# A nanobody against a MoaD/ThiS family protein

The starting design was a nanobody that lay across a MoaD/ThiS family protein from a Coxiellaceae bacterium, using CDR2, CDR3 and part of its framework. Nothing here was measured: the structures were predicted, and each change in binding reflects how the prediction rated that variant's interface. Residues are numbered sequentially along each chain, not by an antibody scheme.

Target: MGLIMEITFRFNLPLNQILKKDSYSLTLQPGSTLQNAIDKFINTLPDHLQTLFCQNDALIPSFLVYMVNQEKIHYPSEHQLKEHDLITVLSPMAGG

Starting nanobody: EVQLVESGGGLVQAGGSLRLSCVASGIGANLNVMAWYRQPPGNERDWVATITTRKIYYADSVKGRFTVSRDNAKNTLYLQMNSLEPEDTATYYCWDHTRFIWGQGTLVTVSS

Computed backbone of the complex, before any changes:
């Protein structure tokens, strides 16, 4: 049996309305980063929703905020995940 | 803060047309990646179309009947709806994909 770890995304308003789910769990190889989890989740989405996480060109980055457990992560490619980590995806402040 | 305001909804006969508008206003308002969603009475909010800088995506149920466009000088997103059917009855919402905000909605009722 190979080693795997399970992590869970949590989506709050308004993002959960767009994704039509409050959470999503997936498995990763140990040593995977937050960016690896984000990329794997993006690949499950239809094309029109993938743009929530990256612009259709690299000049306009996503404004989403990621927290792992209760820690805000500034550099997802440098943050290694642990078994059962909870990734909370926060939208930028909504105007109304 | 940026606000989105939809307009142009109303009552229309099946087979008819309507054009919806969504105006973005407020300090720093601009259009980037935008979308239209709709919420039929008693149902969840459904995706209609998304316009990015490179491409426009449509839900299968509206392809060939609906067209998204925008006027960046006016900060206005449009939805041209042709060949309307009763199942198109819904509150239509503008969505700013960059700021993650909804508009207030405009009601479209299509009667037979």
């Amino acid at each position: 049996m190979g080693l795997i770890m399970e992590i869970t995304f949590r989506f709050n308003l308004p993002l959960n309305q767009i994704l039509k789910k409050d959470s999503y769990s997936l498995t990763l190889q140990p040593g995977s980063t937050l960016q690896n989890a984000i990329d794997k989740f993006i690949n499950t989405l239809p094309d029109h929703l993938q743009t929530l996480f990256c612009q259709n060109d690299a000049l306009i980055p996503s404004f989403l905020v990621y927290m792992v457990n209760q820690e805000k992560i500034h550099y997802p490619s440098e943050h290694q995940l642990k078994e059962h980590d909870l990734i909370t995806v926060l939208s930028p402040m909504a105007g109304g | 803060e940026v606000q989105l305001v939809e307009s142009g909804g109303g009552l229309v006969q099946a087979g008819g047309s309507l054009r919806l508008s969504c105006v973005a206003s407020g300090i720093g308002a601009n259009l980037n990646v935008m979308a239209w969603y709709r919420q039929p009475p008693g149902n969840e909010r459904d995706w209609v179309a998304t316009i990015t800088t490179r491409k426009i995506y449509y839900a299968d149920s509206v392809k060939g009947r609906f067209t998204v466009s925008r006027d960046n000088a006016k900060n206005t997103l449009y939805l041209q709806m042709n060949s309307l059917e009763p199942e198109d009855t819904a509150t239509y919402y503008c969505w700013d994909h960059t700021r993650f905000i909804w508009g207030q909605g405009t009601l479209v009722t299509v009667s037979s």

In CDR3, F100 rested on a largely hydrophobic patch formed by the target's L15, L52, L64 and S91. Beside it, the nanobody's W95 lay against target P14 and I18, T98 touched target F63, and H97 packed on the helical target residues T51 and L52 while hydrogen bonding to T51.

From CDR2, Y57 covered target D47 and H48, and T53 hydrogen bonded to target N56. The framework set Y37 and W102 against target I18 and W47 against target H48, while its D46 formed a salt bridge with target K20. Every mutation below is in the nanobody.

## CDR3 and the leucine patch

Round 1 tried K55T+F100P+I101N, which was predicted to impair binding. The variant could not be placed reliably on the target. Neither K55 nor I101 had made a steady contact, so suspicion fell on proline, which constrains the backbone and lacks phenylalanine's reach toward the target's leucines.

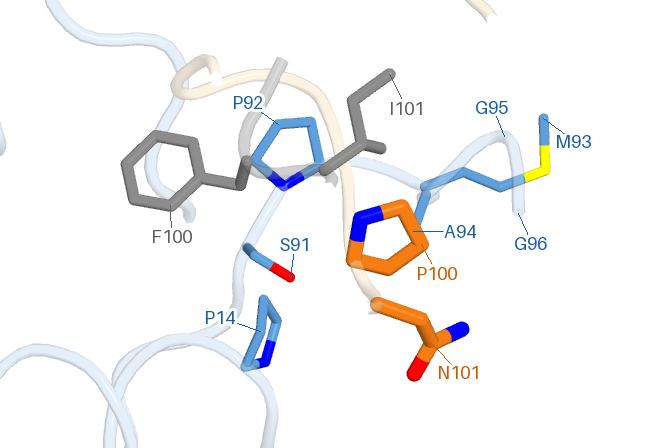
F100P+I101N overlaid on the earlier pose near target P14, S91, P92 and M93, with old side chains gray, new ones orange and target residues blue. Each close-up shows one of several predicted models, with close polar atoms joined by dashes; the text follows the consensus of the predictions, so the two can differ.

With T98Q+I101L in round 2, predicted binding was essentially unchanged. Glutamine lay against target F63 as threonine had, and position 101 still had no steady partner. The nanobody's F100 lost contact with target L52 at no evident net cost.

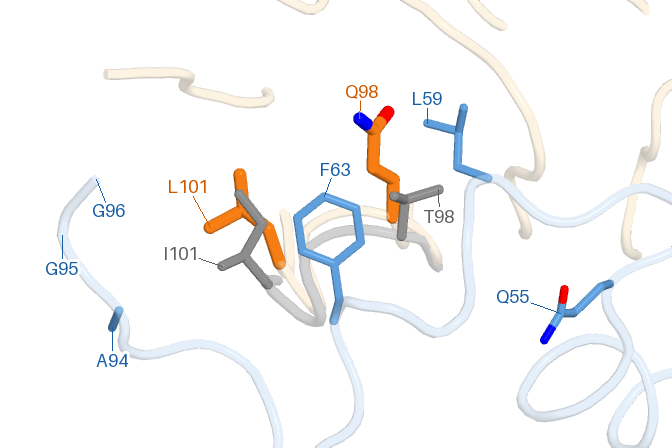
T98Q+I101L with target Q55, L59 and F63.

T98S+R99V+F100S, in round 3, brought a large predicted loss. No dependable pose emerged. R99 had only grazed target M93, so the likelier cause was replacing the ring at 100 with a serine too small and polar to cover the leucines.

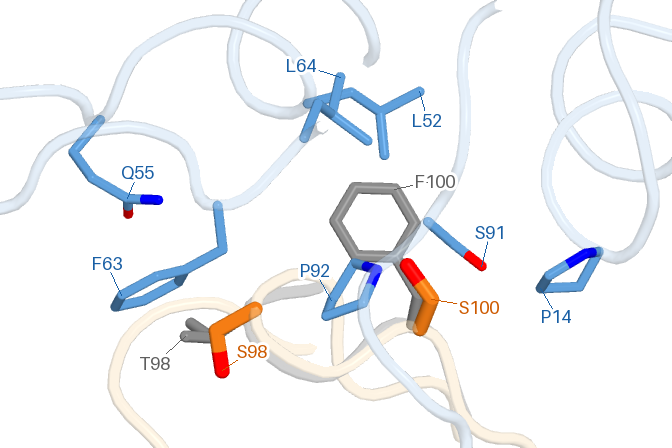
F100S+T98S superimposed on the earlier pose beside target L52, F63, L64 and S91.

Round 4 made T98Q+F100Y, and predicted affinity was higher. Q98 stayed on target F63. Tyrosine kept phenylalanine's contacts, reached target P92 and hydrogen bonded to the backbone of target L52, which the nanobody's W95 now touched too. A ring with a polar tip plausibly suited a greasy patch bordered by available backbone, though tyrosine was not tested alone. Both mutations were carried forward.

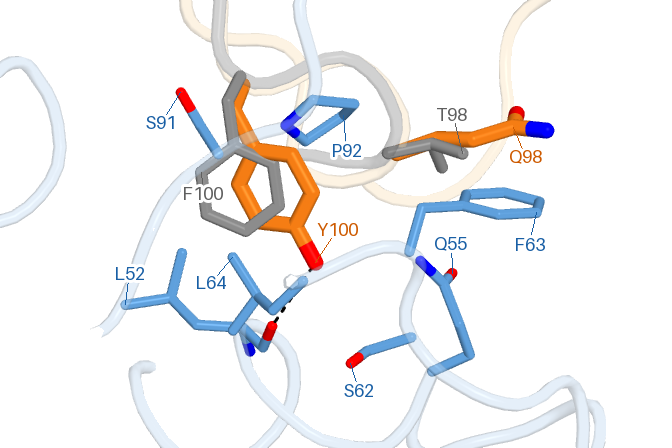
F100Y+T98Q among target L52, F63, L64, S91 and P92.

## CDR2, CDR3 and the target helix

In round 5, T52D+T53S+Y100E badly underperformed the best design so far in silico. Its placement was uncertain. The nanobody's T52 had brushed target T51, and T53 had been hydrogen bonding to target D57. Aspartate may have been unwelcome near that acidic residue, and glutamate would have brought a charge onto the leucine patch.

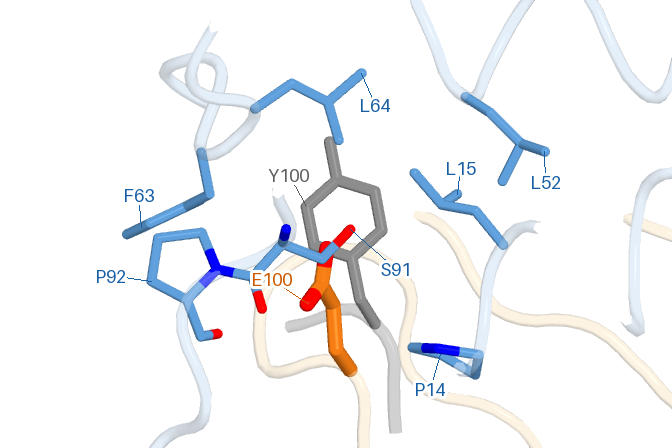
Y100E with target L15, L52, L64, S91 and P92.

R54P+H97G gave a predicted loss in round 6. Proline gave up arginine's packing on target D57, while glycine lost histidine's hydrogen bond to target T51 and its packing on target L52. A hydrogen bond from the framework's W47 to target H48 also disappeared. Either mutation could have been responsible.

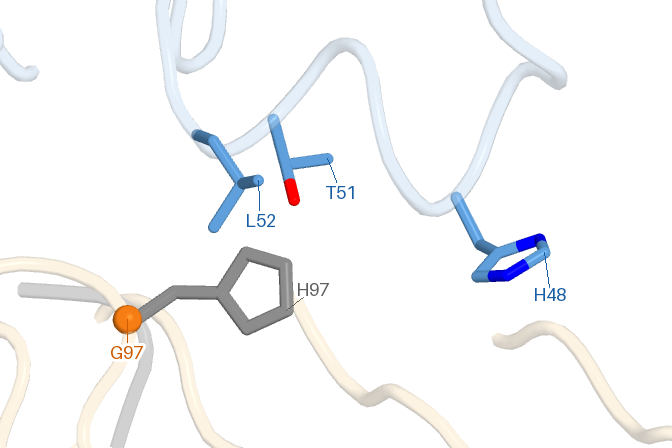
H97G facing target H48, T51 and L52.

Predicted binding was sharply reduced by T52V+Y57A in round 7. There was no trustworthy pose to inspect. Valine removed a hydroxyl from a residue barely in contact, whereas alanine removed the whole ring covering target D47 and H48, which seemed the more serious loss.

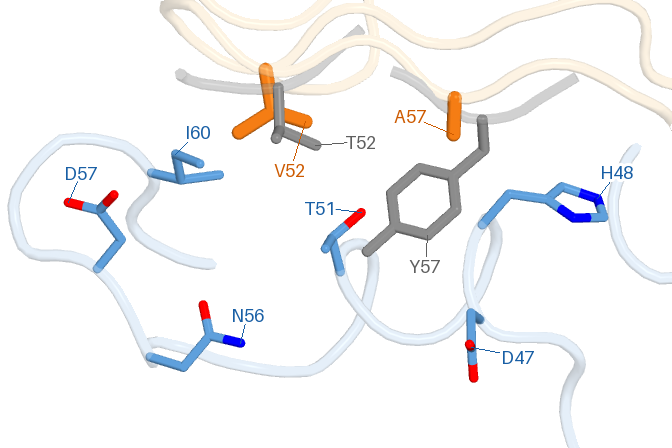
T52V+Y57A near target D47, H48, T51 and D57.

Round 8 combined T53K+H97Y+Y100K, and predicted affinity was far lower. Again the complex was poorly defined. The mutations replaced the threonine bonded to target D57, enlarged the residue against target T51 and put a charge where the ring had met the leucines. Their effects could not be separated.

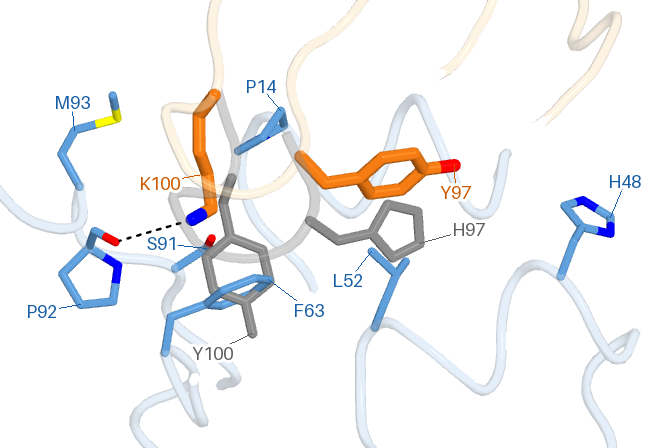
Y100K+H97Y with target H48, L52, F63, S91 and P92.

Y57L+H97N, in round 9, was predicted to improve binding. Leucine still covered target D47 and H48, so that contact did not require a ring. Asparagine kept the hydrogen bond to target T51 and the packing on target L52, and it also packed on T51 and bonded to its backbone. The compact amide may have fitted the helix better than histidine, although the nanobody's W47 lost its bond to target H48. The pair joined the best design so far.

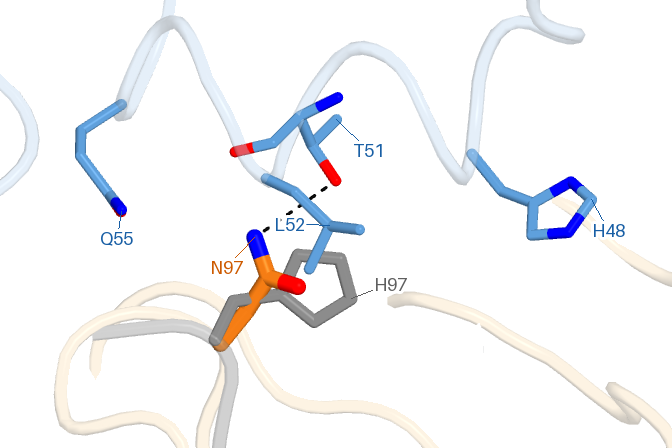
H97N beside target H48, T51, L52 and Q55.

## The leucine patch and its rim

Round 10 introduced N32H+L57G+Y100D, with a steep predicted loss. The prediction did not settle on a pose. N32, in CDR1, had scarcely touched target N56. More probably, the trouble came from glycine uncovering target D47 and H48, or from aspartate facing leucines that could not compensate its charge.

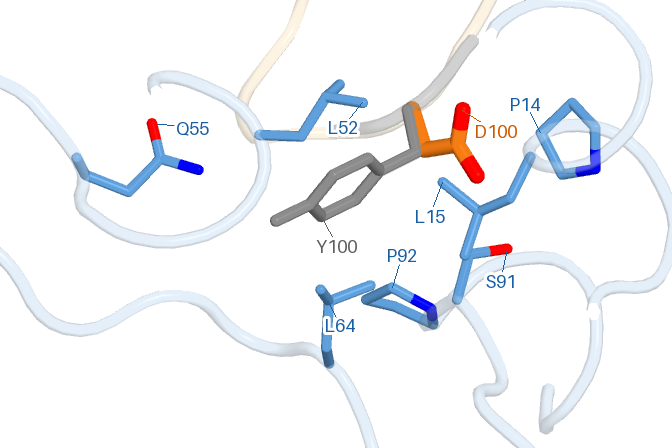
Y100D laid onto the earlier pose among target L15, L52, L64 and S91.

L57I+N97K+Y100K fell far short in silico in round 11. This variant also lacked a reliable placement. Lysines replaced both the amide bonded to target T51 and the ring on the patch, so little could be inferred about the milder switch to isoleucine.

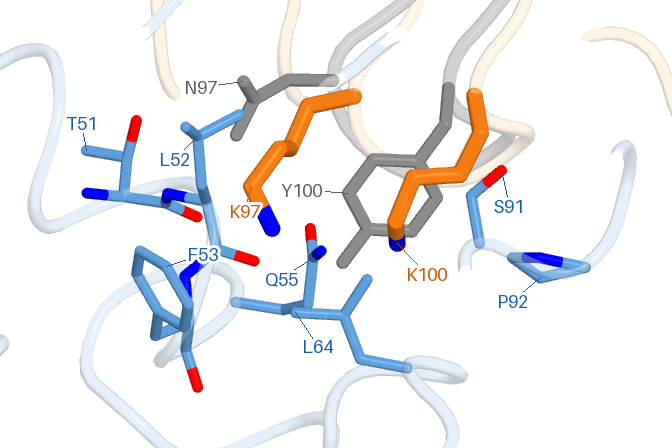
Y100K+N97K overlaid on the earlier pose near target T51, L52, L64 and S91.

For T53R+N97H+Y100M in round 12, predicted binding was greatly reduced. Arginine found no steady partner, and histidine kept most of asparagine's contacts but not the bond to target T51's backbone. Methionine reached target L15, L64 and S91 but lost P92 and L52, and the nanobody's W95 also left target L52. A flexible hydrophobic chain may have been a poor substitute for a broad ring.

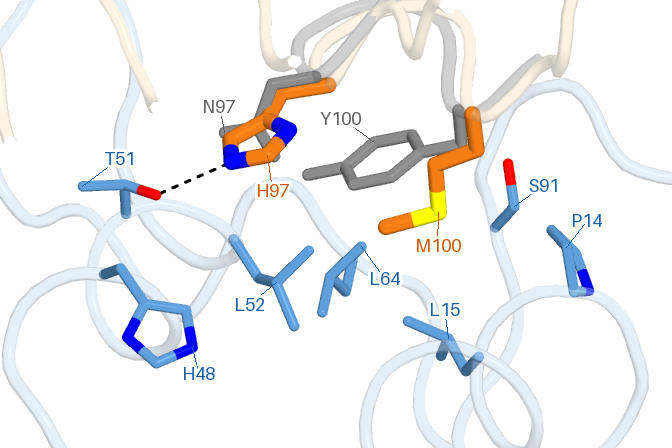
Y100M+N97H with target L15, T51, L52, L64 and S91.

Round 13 restored two starting residues with L57Y+Y100F, and predicted affinity was lower. Tyrosine covered target D47 and H48 as leucine had. Phenylalanine gained target P14 but lost L15, P92 and the bond to L52's backbone, while the nanobody's W95 again parted from target L52. This fitted a preference for tyrosine over phenylalanine at 100, though position 57 may have contributed.

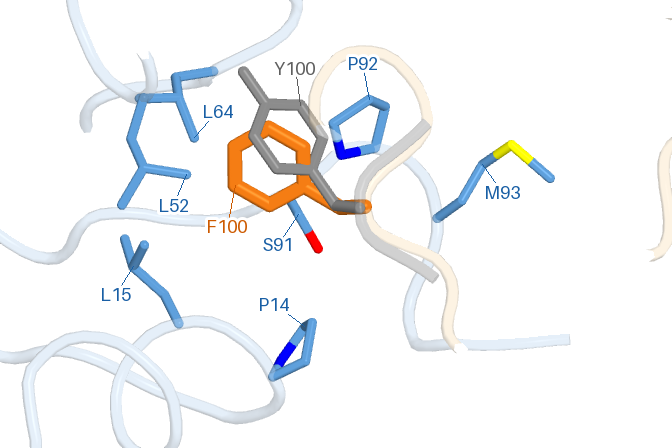
Y100F against target P14, L15, L52, L64 and P92.

## CDR2 and the target's N56–D57 loop

V33S+T53Q+R99K outperformed the best design so far in silico in round 14. The contacts did little to explain why. S33 and K99 lost their predecessors' faint contacts, and Q53 only skimmed target N56 and D57, as threonine had in the preceding best design. The clear addition was indirect, with the nanobody's T52 settling onto target T51. All three mutations were kept.

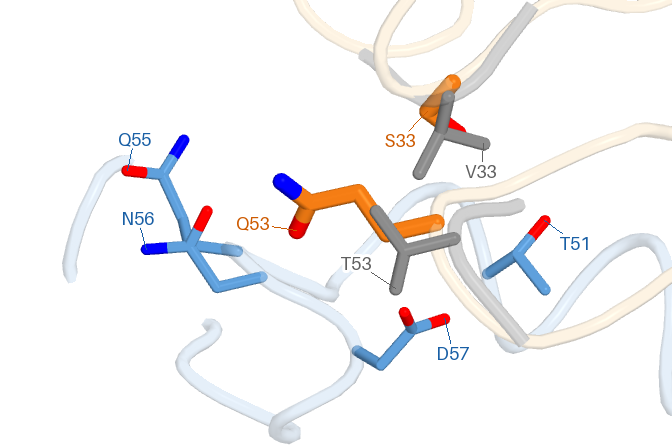
T53Q+V33S near target T51, N56 and D57.

In round 15, R54T+N97A produced a large predicted loss. Threonine traded arginine's salt bridge with target D57 for hydrogen bonds to the same residue, and the nanobody's Q53 gained one to target N56. Alanine, however, lost the bonds to target T51 and the packing on target L52, and the nanobody's T52 slipped off target T51. Extra bonds at the loop apparently could not make up for what was given up.

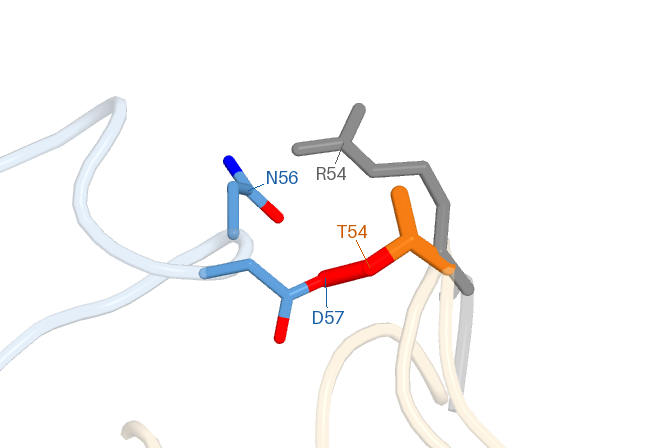
R54T beside target N56 and D57.

R54Q+K55I+Y100W gave a predicted gain in round 16. Q54 replaced the salt bridge with a backbone hydrogen bond to target D57, I55 grazed that residue, and Q53 bonded to target N56. Tryptophan gave up target F63 and tyrosine's bond to target L52's backbone, but held L15, L52, L64 and S91 and extended to V89 and P92. Broader coverage of the patch was a plausible cause, though the CDR2 mutations may have shared in it. All three were carried forward.

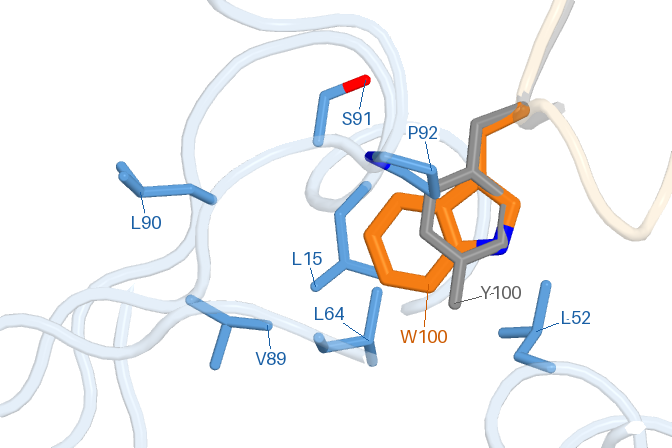
Y100W among target L15, L52, L64, V89, S91 and P92.

## CDR3 beside target T51 and M93

Round 17 tried N97D+I101L, which was predicted to impair binding severely. Aspartate still hydrogen bonded to target T51 but left target L52, and leucine lost the contact isoleucine had by then made with target M93. In CDR2, T52 lost target T51 and D57, and Q53 lost target N56. Since I101L had been tolerated in round 2, albeit in a different background, the new charge at 97 was the stronger suspect.

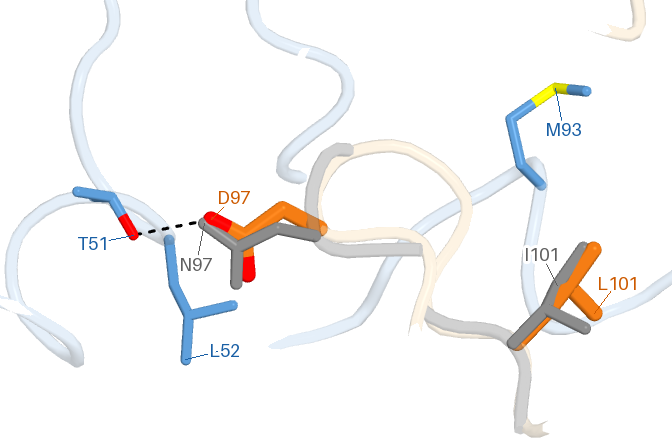
N97D+I101L with target T51, L52 and M93.

## The resulting interface

The best design overall came from round 16 and carried V33S+T53Q+R54Q+K55I+Y57L+H97N+T98Q+R99K+F100W. Its interface was confidently modelled, and its predicted binding was far better than the starting design's.

Final nanobody: EVQLVESGGGLVQAGGSLRLSCVASGIGANLNSMAWYRQPPGNERDWVATITQQIILYADSVKGRFTVSRDNAKNTLYLQMNSLEPEDTATYYCWDNQKWIWGQGTLVTVSS

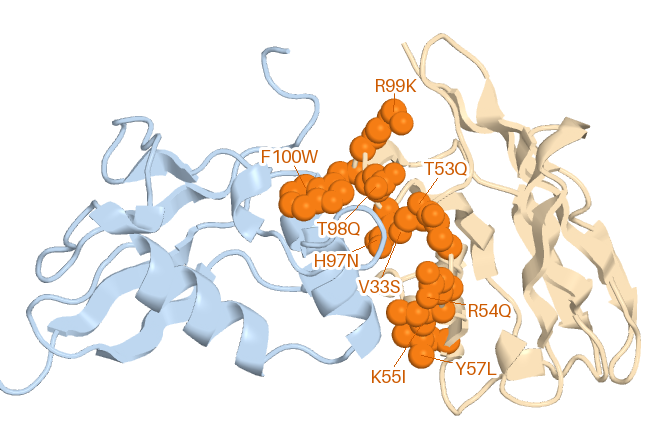
The final complex, with the target pale blue, the nanobody pale orange and the side chains that differ from the start as orange spheres.

## What this target wants

The predictions favored a large aromatic residue at nanobody position 100, covering the target patch around L15, L52 and L64. Tryptophan featured in the best design, and tyrosine and phenylalanine also sat well there. Every variant with a charge, serine, proline or methionine at that position did worse, though always alongside other mutations.

At nanobody position 97, they favored a compact, neutral residue able to hydrogen bond to target T51 while packing on target L52. Asparagine served best and histidine was workable, whereas glycine, alanine, tyrosine and charged residues appeared only in losing variants. At nanobody position 57, the preference was for enough bulk to cover target D47 and H48, as with leucine or tyrosine, rather than alanine or glycine.

Neutral polar residues at nanobody positions 52 to 54 suited the target's N56–D57 loop, and a salt bridge there was dispensable. The favored designs also kept W95, Y37 and W102 around target I18, W47 on target H48 and D46 by target K20, although those positions were never varied.